# Design review: a helical minibinder against endosialidase

A glutamate lying beside a cluster of lysines is the most distinctive residue of this site on endosialidase from Cellulosilyticum. Nearby strands offer a different kind of surface, made of hydrophobic side chains, serines and exposed backbone.

Target sequence, possibly a single domain of the protein: MAVVNEIIRVEENGALSFGNYELQEKTKVVDFEVEGRFYKAKTFYEVTKLKRDGALVYESLPGTAVHQFKVTDNGVSFEVEGNGSSQITMELEPATDYKLIISDVTVGNIRSTVSGKLSFSVDCAKEAQTVEIKKVK

Starting binder, 73 residues: NKAYYRLINIHNIKANIPQERFDPIYESILEASGGKMSEDEIEKLEDFFYKIRYKFFKILQKIFKKLKRIILQ

The predicted pose of the binder on its target:
């Protein structure tokens, strides 16, 4: 895993990779088009943020690098690295229960807000972590 | 070790920044603007709120580091 020097790229399998938490100054890529959707990525040591068509997709505090960000049938998966612990906020389906799995450990269930926001923390101090978020049926 | 799993759960899920407290304020400001805020103005508003959330997160991380030391001693 490494920071995403292009700020955002599309991987060969169609997944997104984005973020460079090593940057000292805020850096943005705007109007990054993938399959008719327009992304804006903003990243540096304080924050990594991705929007699609103006809506939040991912935000971390402090900044992170994200690899293989995929929307699945019932959720989202990605790999994340950073300098330590980061709080991640995503926008998913409103008022919906999700199961959170970090590096193959089921951590528990969390419920998105009425606006669809879901927040959790991941500790990347020793190594990058995998995150899976699955809708609870 | 049950204590370690509970610390993981607290760190990952229960120590959430209080999004529910800030979202209504943010939404109210957007509604009061009547859709007249530029994209730059919206970004500045979002930056204001994320900086507050970041300060809270840093405080929580210091607390959880101390708890981790106590549990794992």
């Amino acid at each position: 895993m490494a920071v995403v020097n292009e700020i955002i790229r599309v991987e060969e399998n169609g997944a997104l990779s984005f973020g460079n938490y090593e940057l000292q100054e805020k850096t943005k890529v705007v109007d990054f088009e993938v399959e008719g959707r327009f992304y804006k990525a903003k990243t540096f040591y304080e924050v990594t943020k991705l929007k699609r068509d103006g809506a939040l997709v991912y935000e971390s505090l402090p900044g992170t690098a994200v690899h293989q960000f995929k929307v699945t049938d019932n959720g989202v998966s990605f790999e994340v690295e950073g300098n330590g612990s980061s709080q991640i906020t995503m926008e998913l389906e409103p008022a919906t229960d999700y199961k959170l799995i970090i590096s193959d450990v089921t951590v528990g269930n969390i419920r998105s807000t009425v606006s669809g926001k879901l927040s959790f923390s991941v500790d990347c101090a020793k190594e990058a972590q995998t995150v899976e978020i699955k809708k609870v049926k | 070790n049950k204590a370690y799993y509970r610390l993981i759960n607290i760190h990952n899920i229960k120590a959430n920044i209080p999004q529910e407290r800030f979202d209504p304020i943010y939404e109210s400001i957007l509604e009061a603007s009547g859709g007249k805020m530029s994209e730059d103005e919206i970004e500045k508003l979002e930056d204001f709120f994320y900086k507050i959330r970041y300060k809270f997160f840093k405080i929580l991380q210091k607390i959880f580091k101390k708890l981790k030391r106590i549990i794992l001693q």

In the starting model, the binder's first helix ran along the target strands bearing V107, I110 and S121. Its second helix reached from the target's lysines, past the glutamate E59, to L61, P62 and S85.

Every structure and binding effect described here was computed, and none was measured. Each variant was compared with the parent sequence, meaning the best design up to that point. All mutations are in the binder.

## I13S

Replacing I13 in the first helix with serine was predicted to be harmful. The isoleucine had rested against the target's L100, V107, G108 and I110, whereas serine kept no steady contact, and binder N9 and H11 lost hydrogen bonds as well. A small polar side chain probably could not cover this hydrophobic patch.

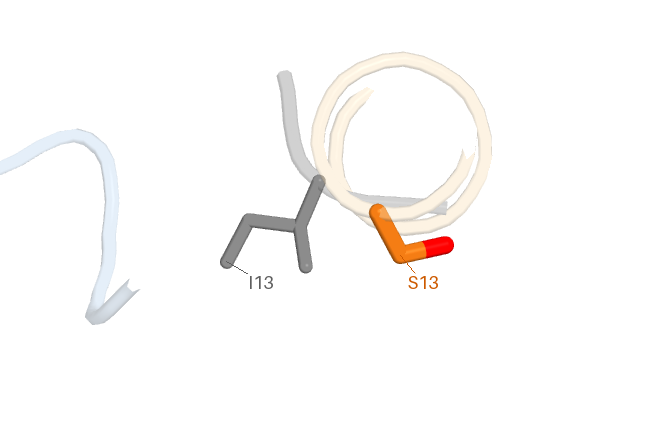
I13S, with the old side chain in gray and the new one in orange; target residues, blue in these close-ups, are too distant to appear here. Each close-up shows one of several predicted models, with close polar atoms joined by dashes; the text counts only contacts that most of the models share.

## R53W

Computed binding went down sharply with R53W, in the second helix. The arginine had formed a salt bridge with target E59 and lain against L61. Tryptophan offers ample hydrophobic surface but no positive charge, and the variant could not be placed reliably on the target, which suggests that the charge mattered.

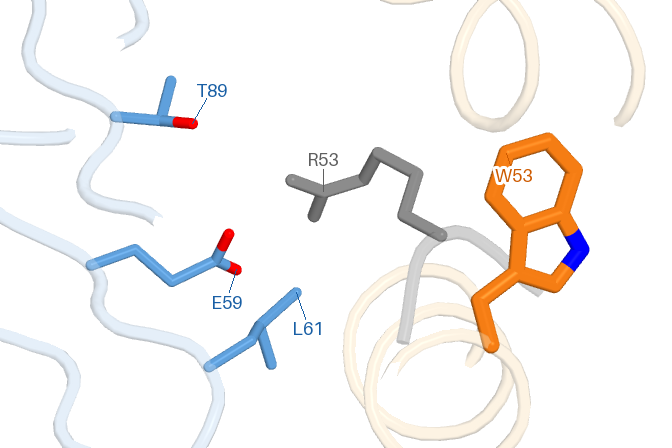
R53W beside target E59, L61 and T89.

## R53I and F57Q

The second-helix pair R53I and F57Q was strongly disfavored by the calculation. It removed both the charge facing target E59 and the ring that had covered P62, S85, S86 and Q87. No dependable binding mode emerged, and the damage could not be divided between the mutations.

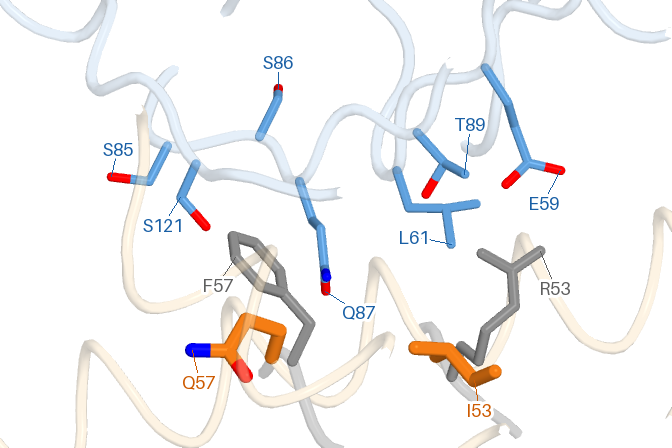
R53I and F57Q near target E59, L61, S85, S86 and Q87.

## I17H

I17H, in the first helix, was computed to be unfavorable. Isoleucine had leaned on target Q87, but histidine found no stable partner. Binder I8 picked up target V107, while binder H11 and Q19 lost contacts. The flat, more polar ring may have fitted less well than an aliphatic side chain.

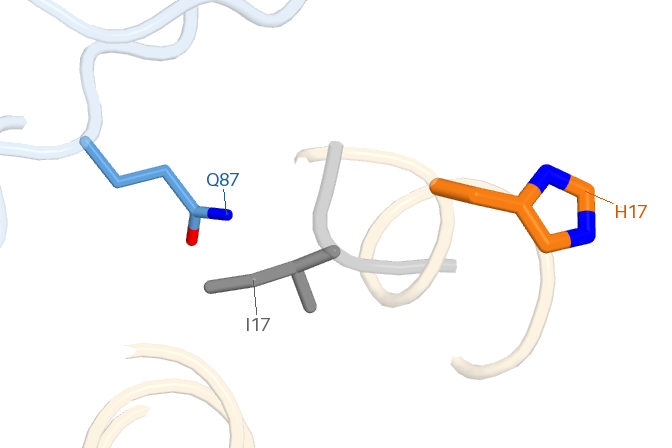
I17H next to target Q87.

## E43R

The calculation heavily disfavored E43R in the second helix. The glutamate had formed salt bridges with target K26, K28, K40 and K42. Arginine brought a positive charge to that already positive cluster, and repulsion is a likely reason why the modelled complex became uncertain.

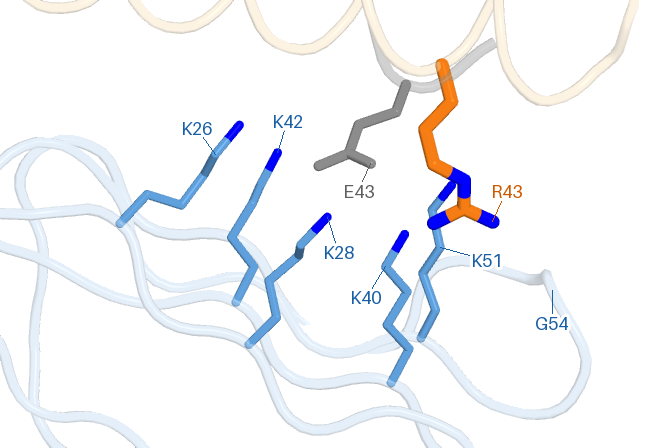
E43R among target K26, K28, K40 and K42.

## I17H and Q61H

With I17H and Q61H together, one in each helix, computed binding went down. In the parent sequence, I17 touched target Q87 and Q61 hydrogen-bonded to S85. The variant's placement was too uncertain to show what the histidines did. Since I17H was already unfavorable alone, this said little about Q61H.

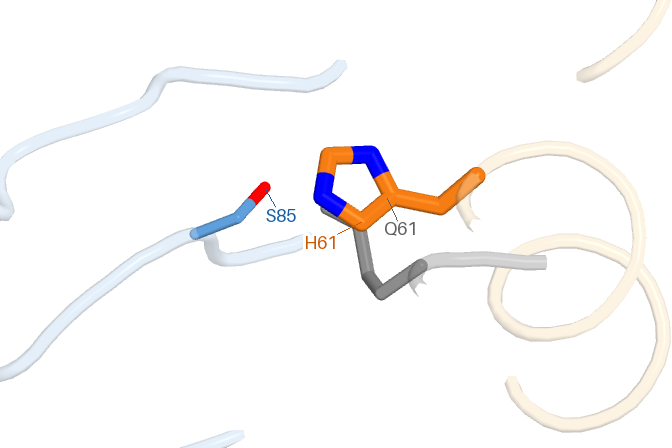
Q61H next to target S85.

## Y54E

Y54E, in the second helix, was predicted to be very harmful. The tyrosine had lain across target L61 and P62, nonpolar residues well suited to an aromatic ring. Glutamate presumably gave up that packing and put a charge in its place, and no convincing complex was obtained.

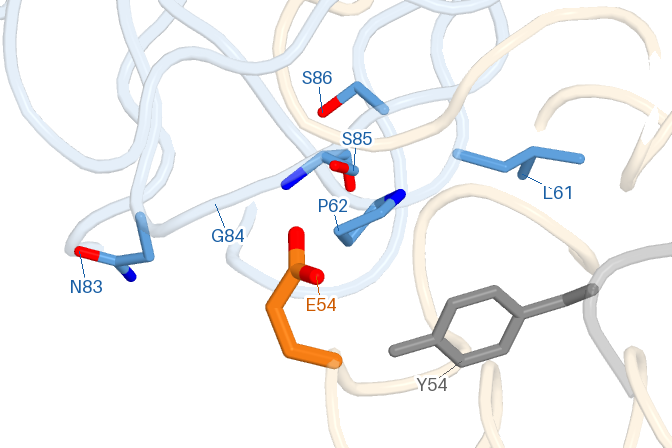
Y54E near target L61, P62 and S85.

## E46R

Reversing the charge of E46 in the second helix, through E46R, was computed to be highly unfavorable. The glutamate had paired with target K49 and K51, which would be expected to repel arginine. As with E43R, the binder no longer had a well-defined position.

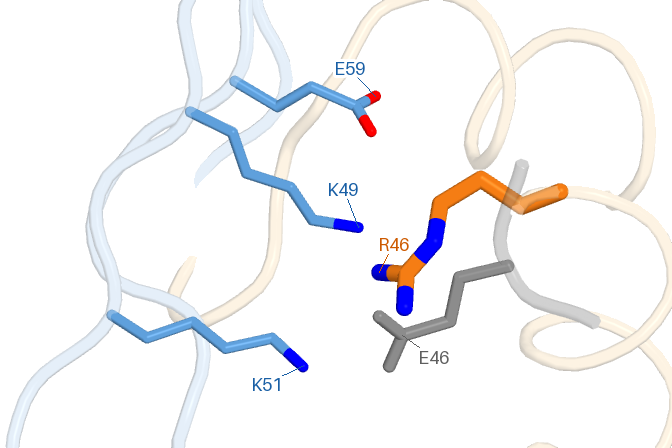
E46R with target K49, K51 and E59.

## I17Y and F57Y

Introducing a tyrosine into each helix, with I17Y and F57Y, was disfavored by the calculation. Y17 failed to keep the isoleucine's contact with target Q87. Y57 hydrogen-bonded to S85 and touched S121, but gave up the phenylalanine's packing on P62, S86 and Q87. Binder H11 and N12 also lost contacts. Either mutation could have been responsible.

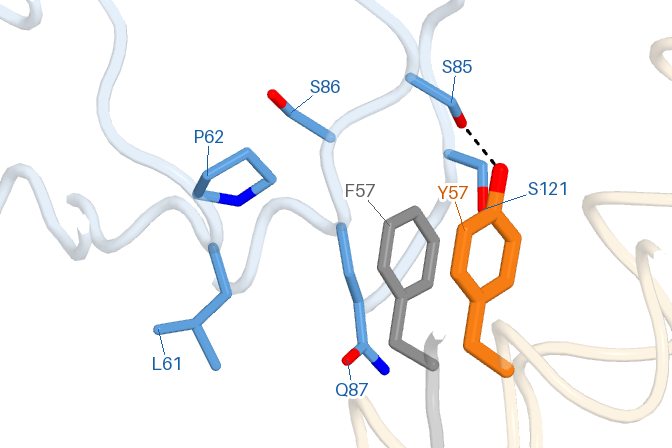
F57Y among target P62, S85, S86, Q87 and S121.

## N16Q and Y50A

Computed binding went up greatly with N16Q in the first helix and Y50A in the second. N16 had contacted only target S119. The longer glutamine lay against I110 and hydrogen-bonded to the backbone of R111, K117 and S119. Alanine at 50 kept the tyrosine's contact with target L61 but not with V47.

An amide that can both donate and accept hydrogen bonds suits exposed backbone, so the extra reach at 16 is a plausible explanation. Removing bulk at 50 may also have helped, and neither mutation was tested alone. Both were carried forward in the new parent sequence.

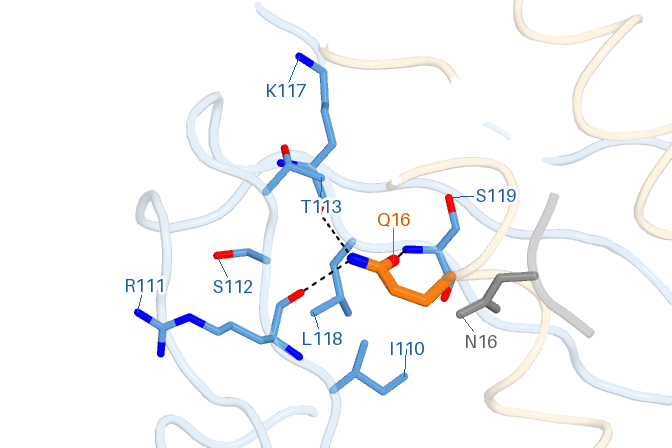
N16Q with target I110, R111, K117 and S119.

## R53Y

R53Y was predicted to be harmful. The arginine's salt bridge with target E59 disappeared, and tyrosine only grazed Q87. A backbone hydrogen bond to Q87 passed from binder position 53 to 54. Like tryptophan and isoleucine before it, tyrosine had no charge to offer E59, the likely common weakness.

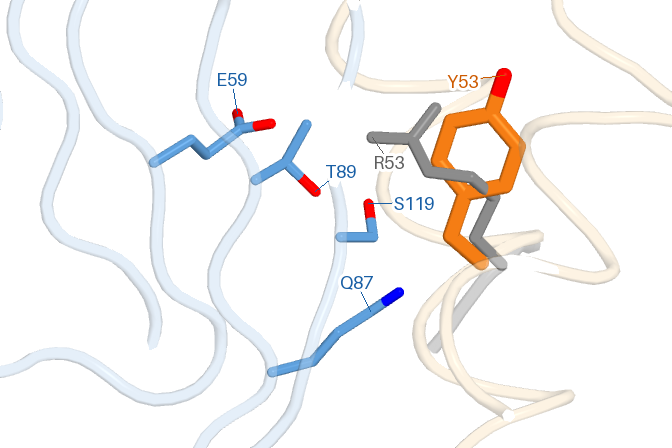
R53Y near target E59, Q87 and T89.

## A50N

The calculation strongly disfavored A50N. Alanine had sat against target L61, whereas asparagine merely brushed V47, K49, E59 and L61. Hydrogen bonds from binder N12 to target S121 and from binder R53 to Q87 were lost. A polar amide with no partner may have kept the second helix from seating properly.

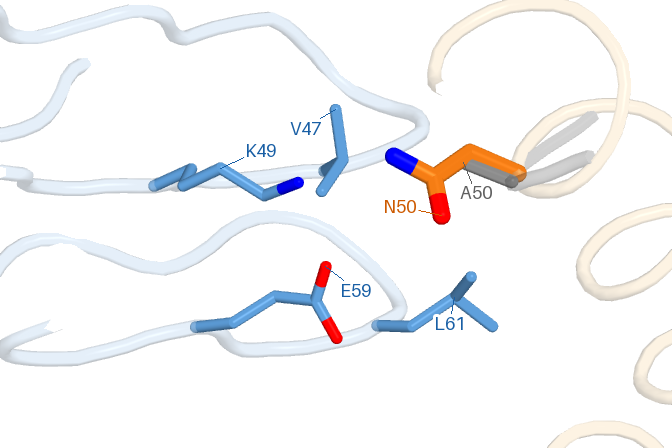
A50N beside target V47, K49, E59 and L61.

## P18N

P18N, in the first helix, was computed to be very unfavorable. Proline had made no lasting target contact, and asparagine added a hydrogen bond to Q87. However, binder N12 lost its hydrogen bonds to target S121, and N9 came off V107. Proline may have shaped the helix usefully, though the contacts did not establish this.

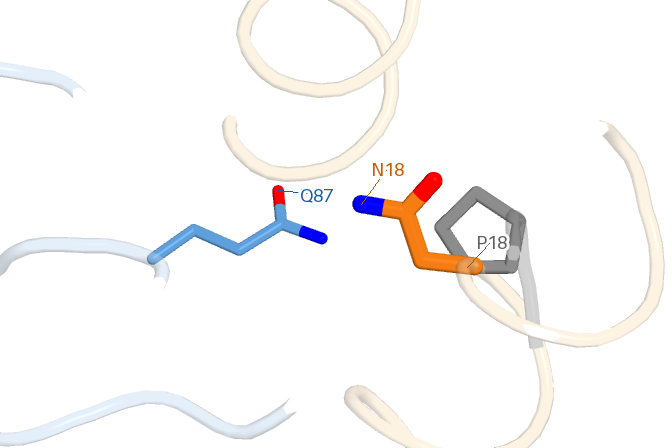
P18N next to target Q87.

## A15L

A15L, also in the first helix, was predicted to be helpful. Alanine had touched target S119 and F120, while leucine lay against F120 and S121. Binder Y5, I8 and N9 gained packing on target V105, V107 and G108, respectively. The added hydrophobic contact apparently outweighed the loss of hydrogen bonds between binder N12 and target S121, and of I13's contact with I110. L15 joined the parent sequence.

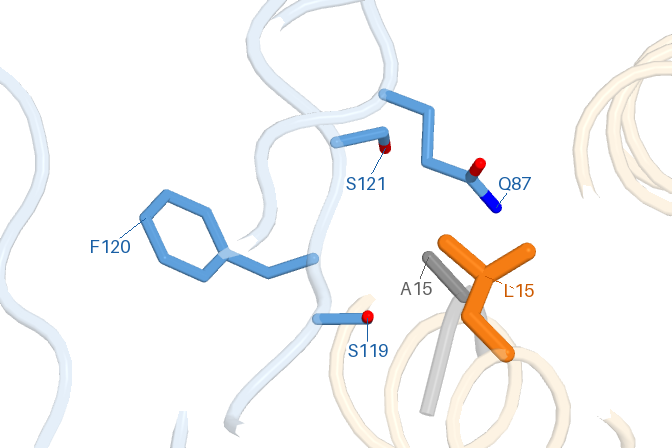
A15L against target S119, F120 and S121.

## E46A

Computed binding fell steeply with E46A. Alanine could not replace the salt bridges to target K49 and K51, and the model settled on no trustworthy arrangement. Because alanine adds neither bulk nor repulsion, the result suggested that the acid itself was needed.

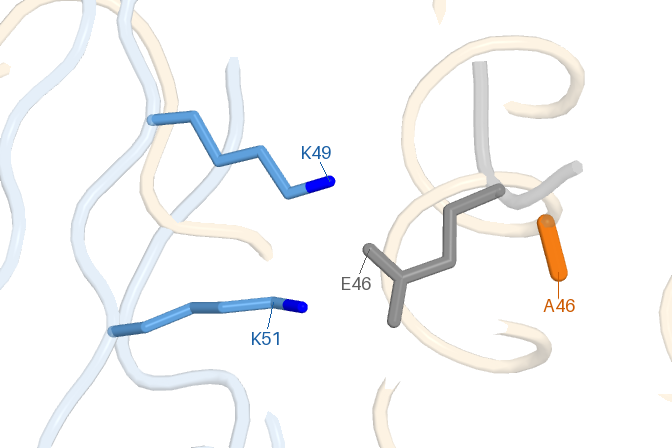
E46A facing target K49 and K51.

## I8Y

The calculation favored I8Y in the first helix. Isoleucine had touched only target V107. Tyrosine kept that contact, extended to S121 and hydrogen-bonded to its backbone, while binder Y5 also reached V107. A ring tipped with a hydroxyl seems well matched to a spot where hydrophobic surface adjoins exposed backbone. Y8 was retained in the parent sequence.

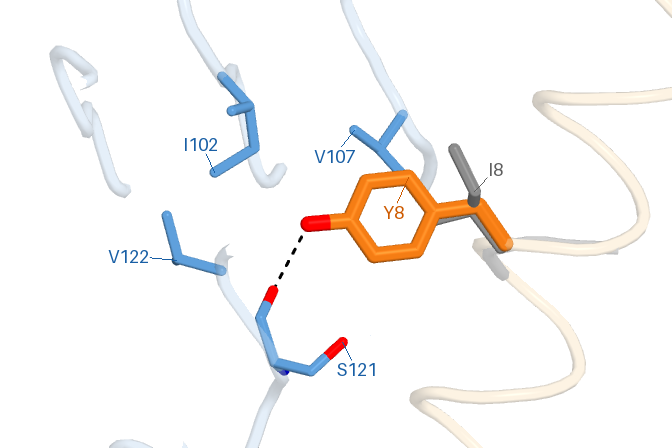
I8Y among target I102, V107, S121 and V122.

## E43N

E43N was predicted to do considerable harm. Salt bridges with target K28, K40 and K42 gave way to a hydrogen bond with K51. Contacts along the first helix changed too, with binder Y8 leaving target S121. Taken with E43R, this pointed to a need for negative charge at 43.

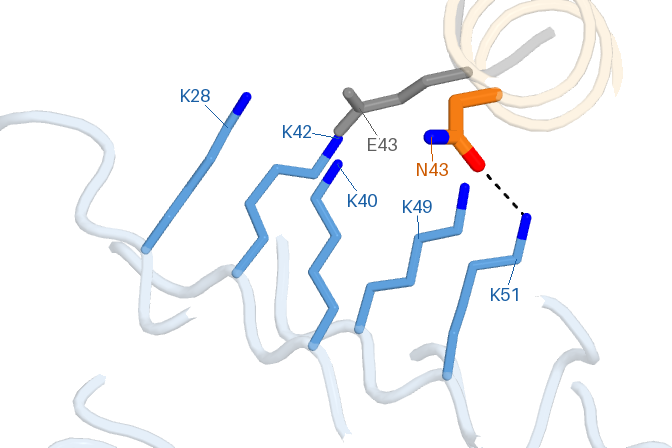
E43N near target K28, K40, K42 and K51.

## Y8Q and E20Y

The first-helix combination Y8Q and E20Y was computed to be strongly unfavorable. Glutamine at 8 stayed on target V107 but lost the tyrosine's packing and hydrogen bond at S121. Tyrosine at 20 kept the glutamate's contact with T113 and added a hydrogen bond to the backbone of R111. Losing Y8 is a plausible cause, given the I8Y result, but the effect of E20Y was not isolated.

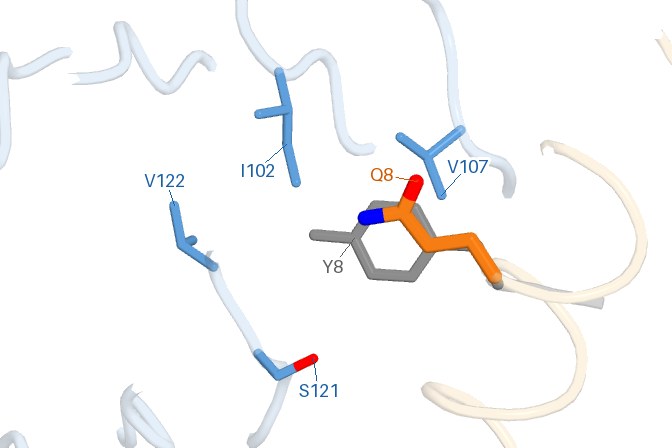
Y8Q with target I102, V107, S121 and V122.

## Y54L

With Y54L, computed binding dropped substantially. Leucine still touched target L61 and P62, and also reached the target's own E46. Yet the binder shifted, with its Y5 leaving target V105 and V107 and its Y8 losing the hydrogen bond to S121. Since glutamate also fared badly here, the tyrosine's size and shape may have helped position the whole binder.

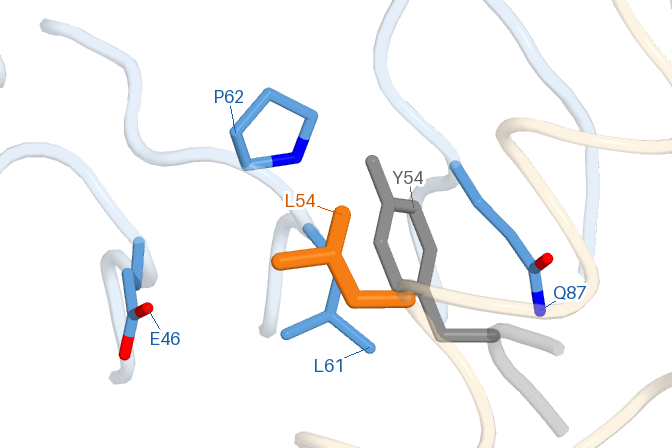
Y54L beside target E46, L61, P62 and Q87.

## The resulting design

The best design carried I8Y, A15L, N16Q and Y50A. Its interface was modelled with confidence, and its predicted binding was far better than that of the starting binder.

Final sequence: NKAYYRLYNIHNIKLQIPQERFDPIYESILEASGGKMSEDEIEKLEDFFAKIRYKFFKILQKIFKKLKRIILQ

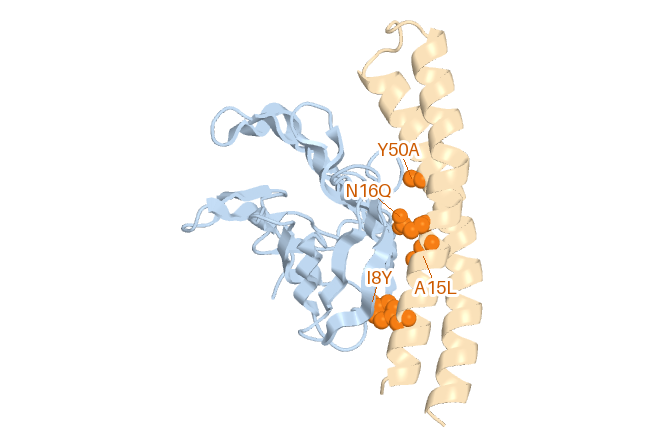
The final complex, with the target in pale blue, the binder in pale orange and the side chains that differ from the start as orange spheres.

## What the target wants from a binder

On the second helix, the predictions favored complementary charge: an acid at 43 for target K28, K40 and K42, another at 46 for K49 and K51, and arginine at 53 for E59. They also favored tyrosine over leucine or glutamate at 54, against target L61 and P62, and alanine over asparagine at 50. Binder F57 and Q61 contacted the strand around target S85, but neither was changed alone.

On the first helix, the predictions favored hydrophobic packing combined with hydrogen bonds to the target's backbone. Tyrosine at 8 bridged target V107 and S121, and leucine at 15 covered F120. Glutamine at 16 reached the backbone of R111, K117 and S119, although its benefit was seen only together with Y50A. Isoleucines at 13 and 17 and proline at 18 were preferred to the replacements tried, even though none held a steady target contact in the final model.

The calculations argued against neutralizing or reversing the charges at 43 and 46, removing the charge at 53, and placing polar side chains against the hydrophobic patches. They also cautioned against judging a mutation by a new hydrogen bond alone, since several variants gained one and still lost predicted binding.